Side-chain replacements in a minibinder against a bacterial YCII-related domain-containing protein

Target sequence: MRFMIQVRATATSERGDPPGPEYAELFEQMGAFHEEMARAGVLLDGAGLRPSRDGWRQRYHADGRMERIDGPFAEAKELIAGYTLIQVRSVEEAQAWASRFPKPFVGIDCEIEVRRLYEEADFGPGGDMEIQRA

Starting binder sequence: MSRSEKIRRIFQILIFIRILLDYLAYFYYMSKRSGGSDESFRRVERYVRRKRERYYSYLYRLLR

A model of the two together, with the target as the first chain:
Amino acid sequence: MRFMIQVRATATSERGDPPGPEYAELFEQMGAFHEEMARAGVLLDGAGLRPSRDGWRQRYHADGRMERIDGPFAEAKELIAGYTLIQVRSVEEAQAWASRFPKPFVGIDCEIEVRRLYEEADFGPGGDMEIQRA
Amino acid sequence: MSRSEKIRRIFQILIFIRILLDYLAYFYYMSKRSGGSDESFRRVERYVRRKRERYYSYLYRLLR
């Protein structure tokens, strides 16, 4: 099973404020956590994302018209500031890792969202979305 | 260790080190924009350097 841990954007991350000295400890806590995941064999990927002012949306209209909409985007709660991709053996294992994810911002309210990826095995024999074969 | 296990281990280590280097580069850039280096950046730099050295030695042994 693979899960994506998504760090919710905040007004702070969208402004792109320089990290204060208190973020050095957070960086080390994040490094230690990612190291533990790597040693356990669960770490697949991770990155921080730049503020939405450095991004854009490609909008597809039902009539076939397409347009590009440059950032910034106003609703930080609809954006992510970073992600970590993990591979685990169960939902319980994913929950255990997620519960130990360091608080990703210092001194402000913040959130992570954990989502499961589709995989071929989900649809095969013994998967929770098994498709009956002809 | 099988070849496929060795290869998987190598990728996980490289991903971890890349994550650290990205964060170090970000931390350095933002420190420079706020008016210079400080002990927080030096602390993070030492941490990343020690991890890179440790895991680079381990990768070298795996590739033998």

All structures and binding effects described here were computed, and none was measured.

1. The variant carrying L20I, Y23E, S34T and Y55N was predicted to bind far worse than the starting sequence, which remained the parent. No reliable complex emerged. In the binder's first helix, Leu20 and Tyr23 had rested on target Phe27, and Ser34 on target Pro18; in its second, Tyr55 had hydrogen-bonded to target Glu35. A charge beside the target's aromatic ring was plausibly costly, although no replacement was tested alone.

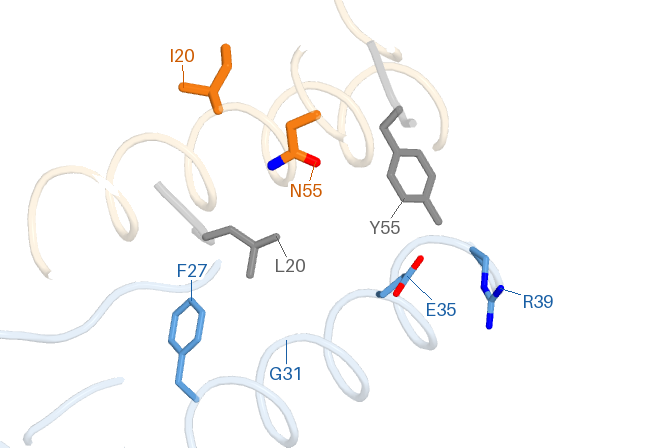
L20I and Y55N laid onto the parent's pose near target Phe27, Glu35 and Arg39, with old side chains gray, new ones orange and target residues blue. Throughout, dashed lines are the polar contacts of just the one model drawn; a bond that most other predictions lack is treated as absent in the text.

2. With F27V and Y55N, predicted affinity stayed about level, and the parent sequence was kept. Binder Phe27 had covered target Pro19, Tyr23 and Ala24, whereas valine made no lasting contact. Binder Asn55 hydrogen-bonded to both Glu35 and Arg39 of the target. Contacts faded at the target's proline-rich loop and grew around its Ala38, so losses and gains may have cancelled.

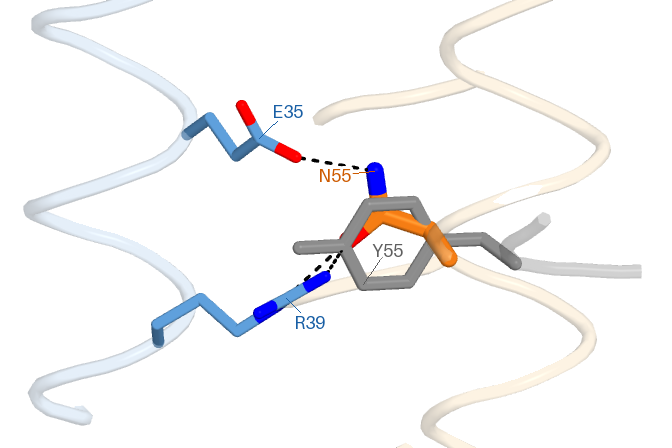
Y55N with target Glu35 and Arg39.

3. For F16E with V44M, the predicted binding outlook was strongly negative, with no dependable placement on the target. Binder Phe16 had lain across target Gly31, His34 and Glu35, where a glutamate could be repelled by Glu35. Methionine may also have crowded the space that binder Val44 filled against target Ala24 and Phe27.

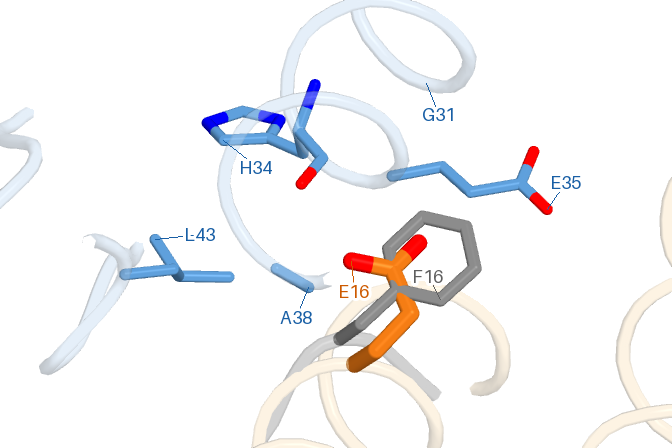
F16E with target Gly31, His34, Glu35, Ala38 and Leu43.

4. The V44A and K51L variant was expected to bind far more loosely than the parent sequence, and its position was uncertain. Alanine offered less nonpolar surface to target Ala24 and Phe27, while leucine could not reproduce the salt bridge from binder Lys51 to target Glu35. Either loss could have mattered.

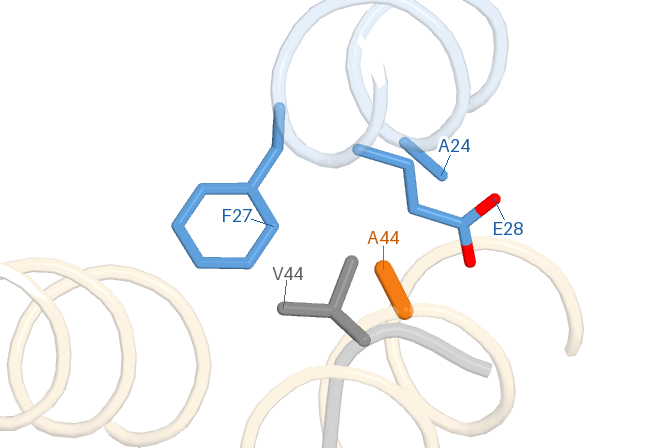
V44A laid onto the parent's pose near target Ala24, Phe27 and Glu28.

5. In comparison with the parent sequence, the binder carrying Q12N and L24F showed a predicted gain in affinity and became the new parent. Binder Gln12 had engaged only target Gly41. The shorter asparagine hydrogen-bonded to the backbone of target Val42 and Leu43 and nestled against Ala38, Gly41 and Leu43. Binder Phe24 leaned on target Phe27, which leucine had only grazed. Both replacements plausibly improved the fit.

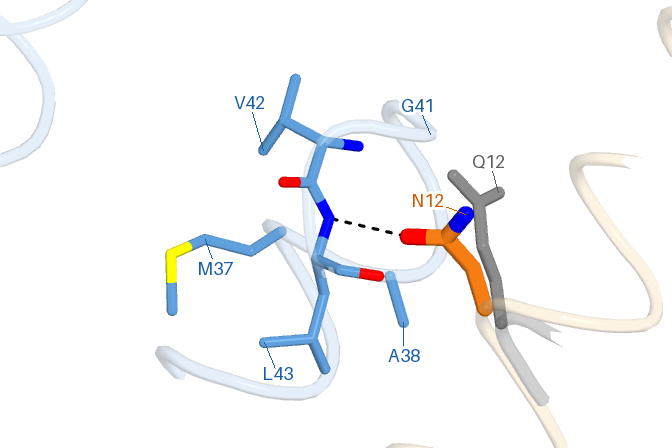
Q12N with target Ala38, Gly41, Val42 and Leu43.

6. When F27H and Y47Q were introduced, predicted affinity was greatly lowered and no convincing pose remained. Binder Tyr47 had spanned target Phe27, Glu28 and Gly31 and hydrogen-bonded to the Ala32 backbone. Since the binder had tolerated losing its Phe27 in variant 2, the missing tyrosine was a reasonable suspect, though histidine may have brought its own penalty.

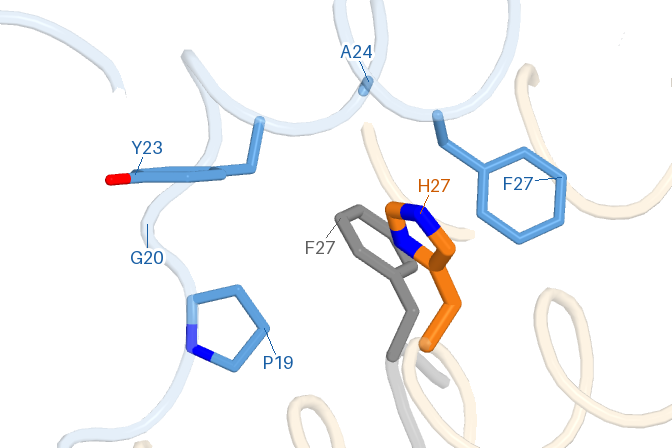
F27H laid onto the parent's pose near target Pro19, Tyr23 and Ala24.

7. The interface with R8L and R18K was predicted to be far worse than the parent's, and could not be modelled reliably. Binder Arg8 had hydrogen-bonded to the target's Gly41 backbone, which leucine's side chain cannot do. Binder Arg18 had bridged target Asp45 and the Gly46 backbone; lysine kept the charge but perhaps could not serve both partners.

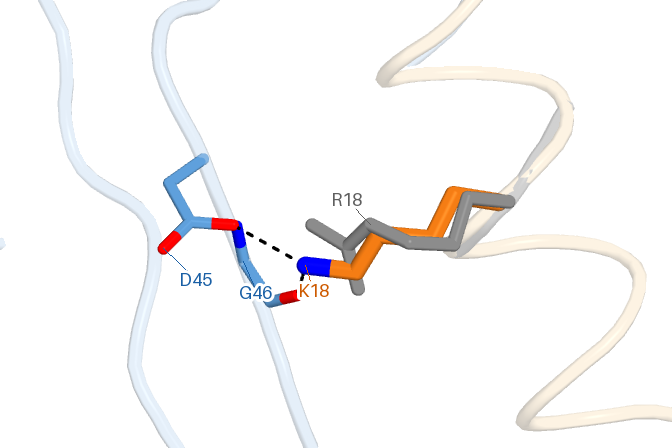
R18K with target Asp45 and Gly46.

8. For the M30E and S31T variant, predicted affinity fell sharply. Binder Glu30 still touched target Pro18 and Pro19, but presented a charge to nonpolar rings. Binder Thr31 lost serine's hydrogen bond to the target's Pro19 backbone. Binder Phe24 and Phe27 also lost contacts, suggesting a disturbance further along the first helix.

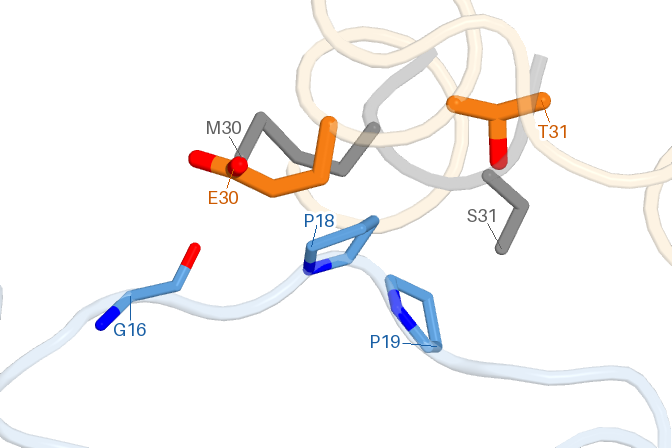
M30E and S31T with target Gly16, Pro18 and Pro19.

9. L20A with Y55R had a very poor predicted binding outlook, and the binder found no settled position. Alanine probably fell short of target Phe27, which binder Leu20 had reached. Binder Tyr55 had hydrogen-bonded to target Glu35 and Arg39; arginine could suit the former but repel the latter.

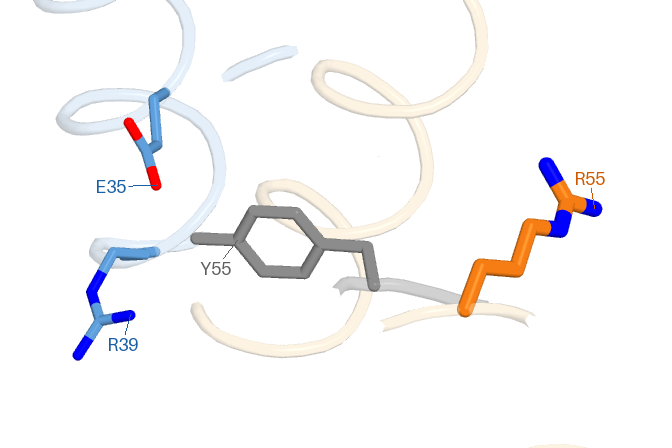
Y55R laid onto the parent's pose near target Glu35 and Arg39.

10. The Y23F and S40A variant was predicted to bind more tightly and replaced the parent sequence. Binder Phe23 kept tyrosine's contact with target Phe27 and added Ala47 and Gly48, perhaps because the ring settled closer without its hydroxyl. Ala40, in the second helix, touched target Pro21 as serine had. The new contacts pointed to Y23F, although it was not isolated.

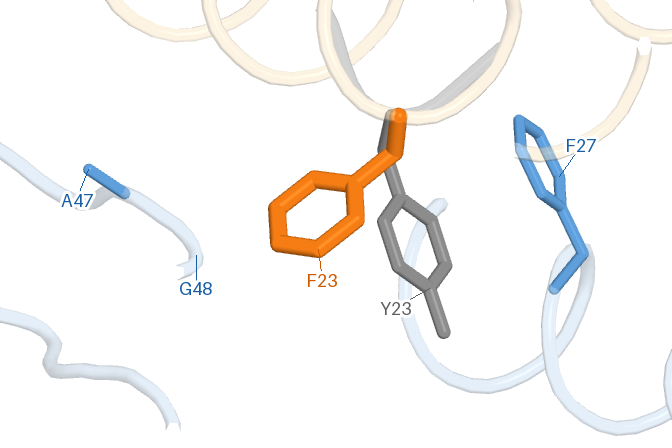
Y23F with target Phe27, Ala47 and Gly48.

11. Compared with the parent sequence, the binder carrying I19V and F23H showed a predicted loss of affinity and was set aside. The shorter binder Val19 retained target Gly46 but lost Leu43, and binder His23 retained target Phe27 and Ala47 but lost Gly48. Binder Asn12 also gave up some of its contacts, consistent with a looser fit in this sequence context.

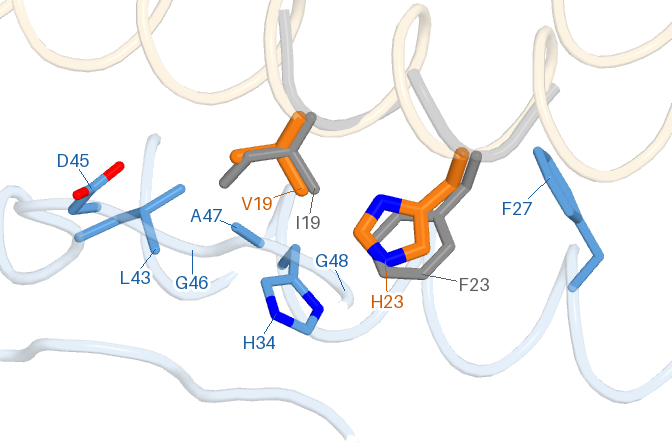
I19V and F23H with target Phe27, Leu43, Gly46, Ala47 and Gly48.

12. With R43F and V48L, modelled affinity was much lowered and the binding geometry was unresolved. Phenylalanine removed the salt bridge from binder Arg43 to target Glu28 and offered a nonpolar ring to an acidic patch. Leucine may have been too large where binder Val48 met target Phe27.

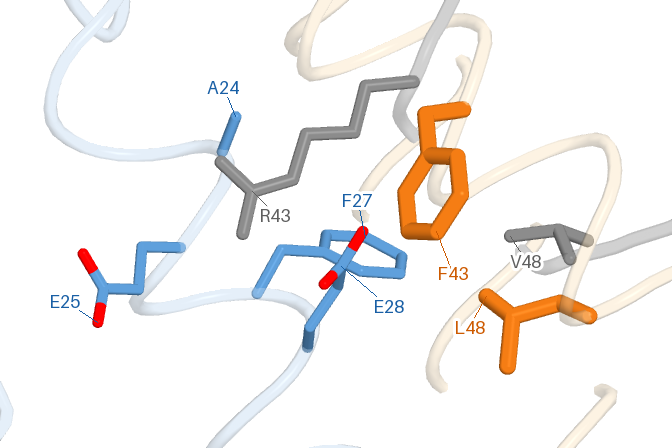
R43F and V48L laid onto the parent's pose near target Glu25, Phe27 and Glu28.

13. R8E with K51H gave a far poorer predicted interface, with no trustworthy pose. Glutamate could not donate binder Arg8's hydrogen bond to target Gly41. Histidine, shorter and mostly uncharged, was probably a poor substitute for binder Lys51 opposite target Glu35.

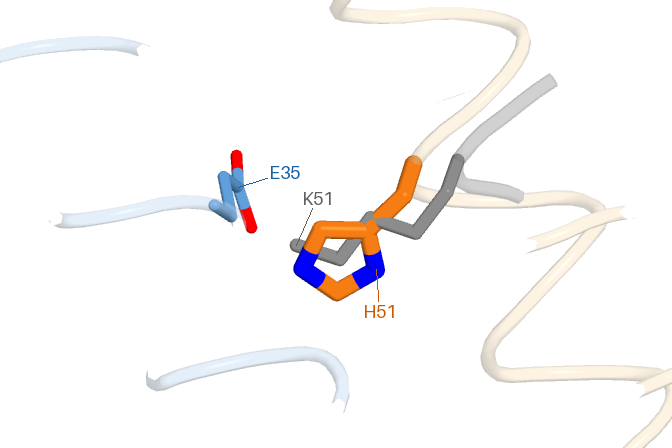
K51H with target Glu35.

14. For N12Q with M30R, predicted affinity dropped steeply. Binder Gln12 again engaged only target Gly41, abandoning asparagine's backbone hydrogen bonds, while binder Arg30 only brushed target Pro18 and Pro19. Binder Phe23 and Phe24 lost contacts too. The result supported a preference for Asn12 without separating the two replacements.

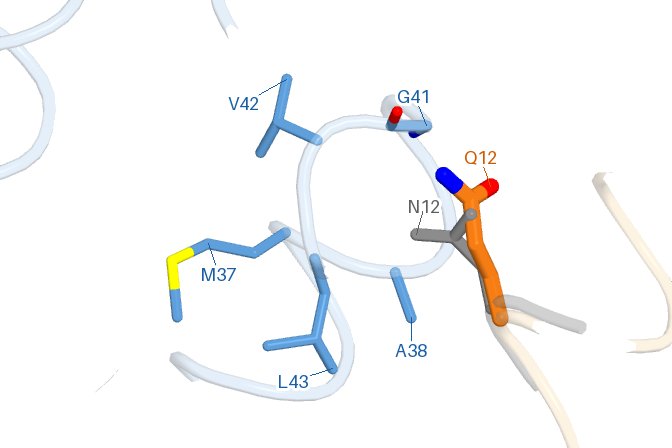
N12Q with target Ala38, Gly41, Val42 and Leu43.

15. The computed binding outlook for R8P with N12L was markedly negative, and no credible complex formed. Neither new side chain could hydrogen-bond to the target backbone from Gly41 to Leu43, as binder Arg8 and Asn12 had. Proline may also have distorted the first helix.

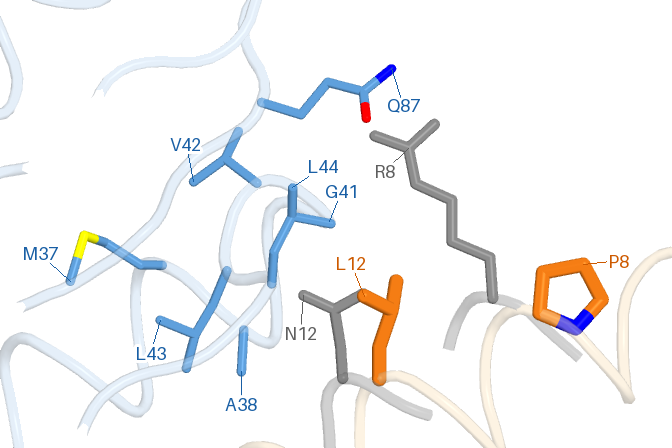
R8P and N12L with target Ala38, Gly41, Val42 and Leu43.

16. The I19H and L20V variant was predicted to be a much looser binder, of uncertain orientation. Histidine put a polar ring where binder Ile19 had fitted against target Leu43 and Gly46. Valine shortened the binder side chain that had reached target Phe27. Both could have weakened nonpolar packing.

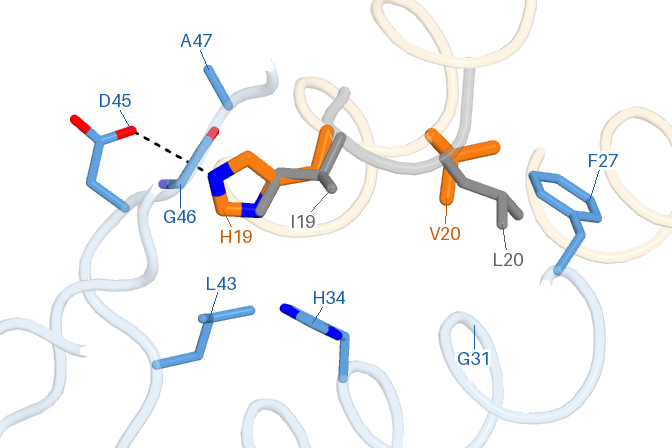
I19H and L20V with target Phe27, Leu43 and Gly46.

17. The binder carrying I19V, D22N, F23H and Y26Q showed a predicted gain in affinity and became the parent sequence. Binder Asp22 had lacked a stable contact, but asparagine, whose amide can donate hydrogen bonds, bonded to the target's Gly46 backbone and touched Ala47. Binder Val19 now met target His34, Leu43, Asp45 and Gly46, and binder His23 met target Phe27, His34 and Ala47. Binder Gln26, like the tyrosine before it, only skimmed the target, and binder Arg8 lost its hydrogen bond. Because I19V and F23H had been unfavorable as a pair in variant 11, D22N, Y26Q or both made the difference, with the contacts favoring D22N.

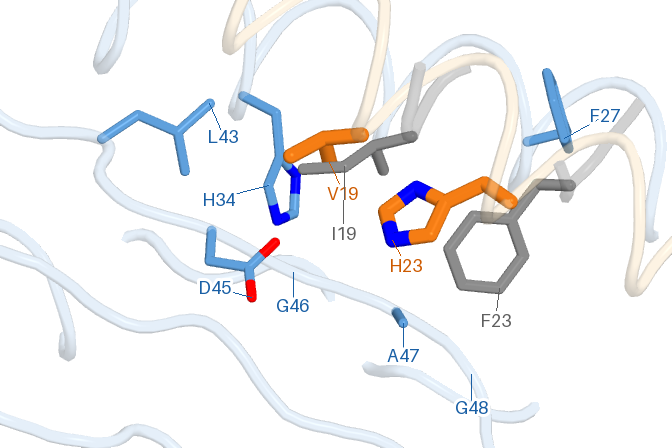
I19V and F23H with target Phe27, His34, Leu43, Asp45, Gly46 and Ala47.

18. With A40Y and R43W, predicted affinity was lowered substantially. Binder Ala40 had made only glancing contact, whereas tyrosine reached target Pro19 and Phe27. Tryptophan also reached target Phe27 but forfeited binder Arg43's salt bridge to Glu28. Binder Leu20 and His23 lost their hold on target Phe27, suggesting that the bulky rings displaced existing packing.

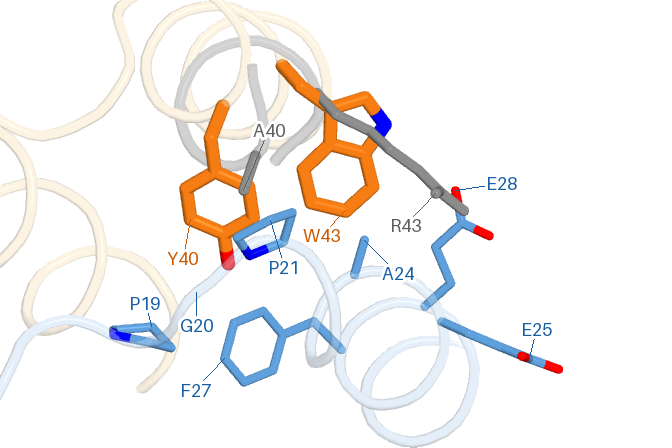
A40Y and R43W with target Pro19, Phe27 and Glu28.

19. The interface with F16H, V19F, F27M and V44Y was predicted to be far worse, and the binder could not be placed with confidence. Large rings replaced binder Val19 and Val44, probably crowding target Gly46 and Ala24, respectively. The binder also lost the phenylalanines that had covered target His34 and Pro19. Individual effects could not be separated.

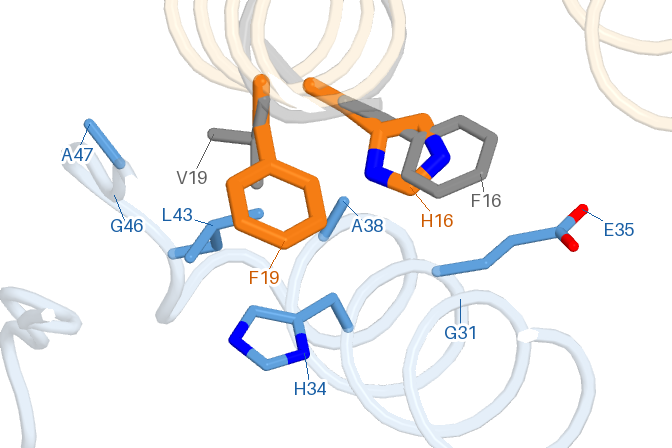
F16H and V19F with target His34, Glu35, Leu43 and Gly46.

Variant 17 was the best design overall, with a confidently modelled interface and far better predicted binding than the starting sequence. It carried Q12N, I19V, D22N, Y23H, L24F, Y26Q and S40A.

Final binder sequence: MSRSEKIRRIFNILIFIRVLLNHFAQFYYMSKRSGGSDEAFRRVERYVRRKRERYYSYLYRLLR

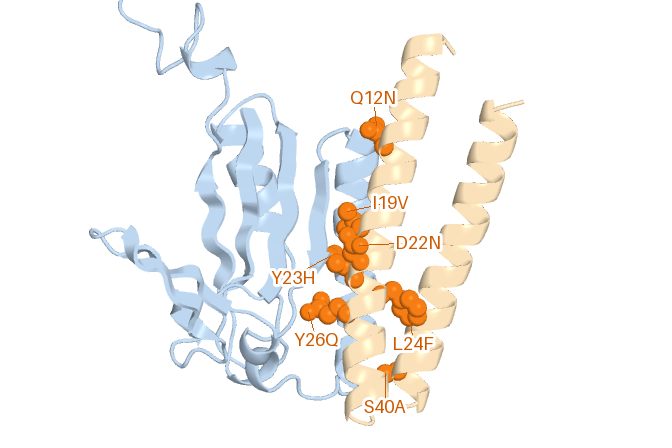
The final complex, with the target pale blue, the binder pale orange and side chains differing from the start as orange spheres.

The predictions favored a largely nonpolar enclosure of target Phe27, formed by binder Leu20, His23, Phe24, Phe27, Val44, Tyr47 and Val48. Beside it, they favored phenylalanine at binder position 16 against the target helix, a branched aliphatic residue at 19, and methionine at 30 against the proline-rich loop. Asparagines at 12 and 22 suited the exposed target backbone, finally bonding at Ala38 and Gly46. Binder Arg18, Arg43 and Lys51 supplied positive charges for target Asp45, Glu28 and Glu35, while position 55 called for a neutral hydrogen-bonding side chain between target Glu35 and Arg39.

The predictions disfavored variants that removed those salt bridges, put charges at binder positions 16, 23 or 30, shortened Leu20, or added bulk at 19, 40, 44 or 48. Since replacements were always combined, these preferences remained inferences, and the fortunes of Val19 and His23 showed how much they could depend on neighboring residues.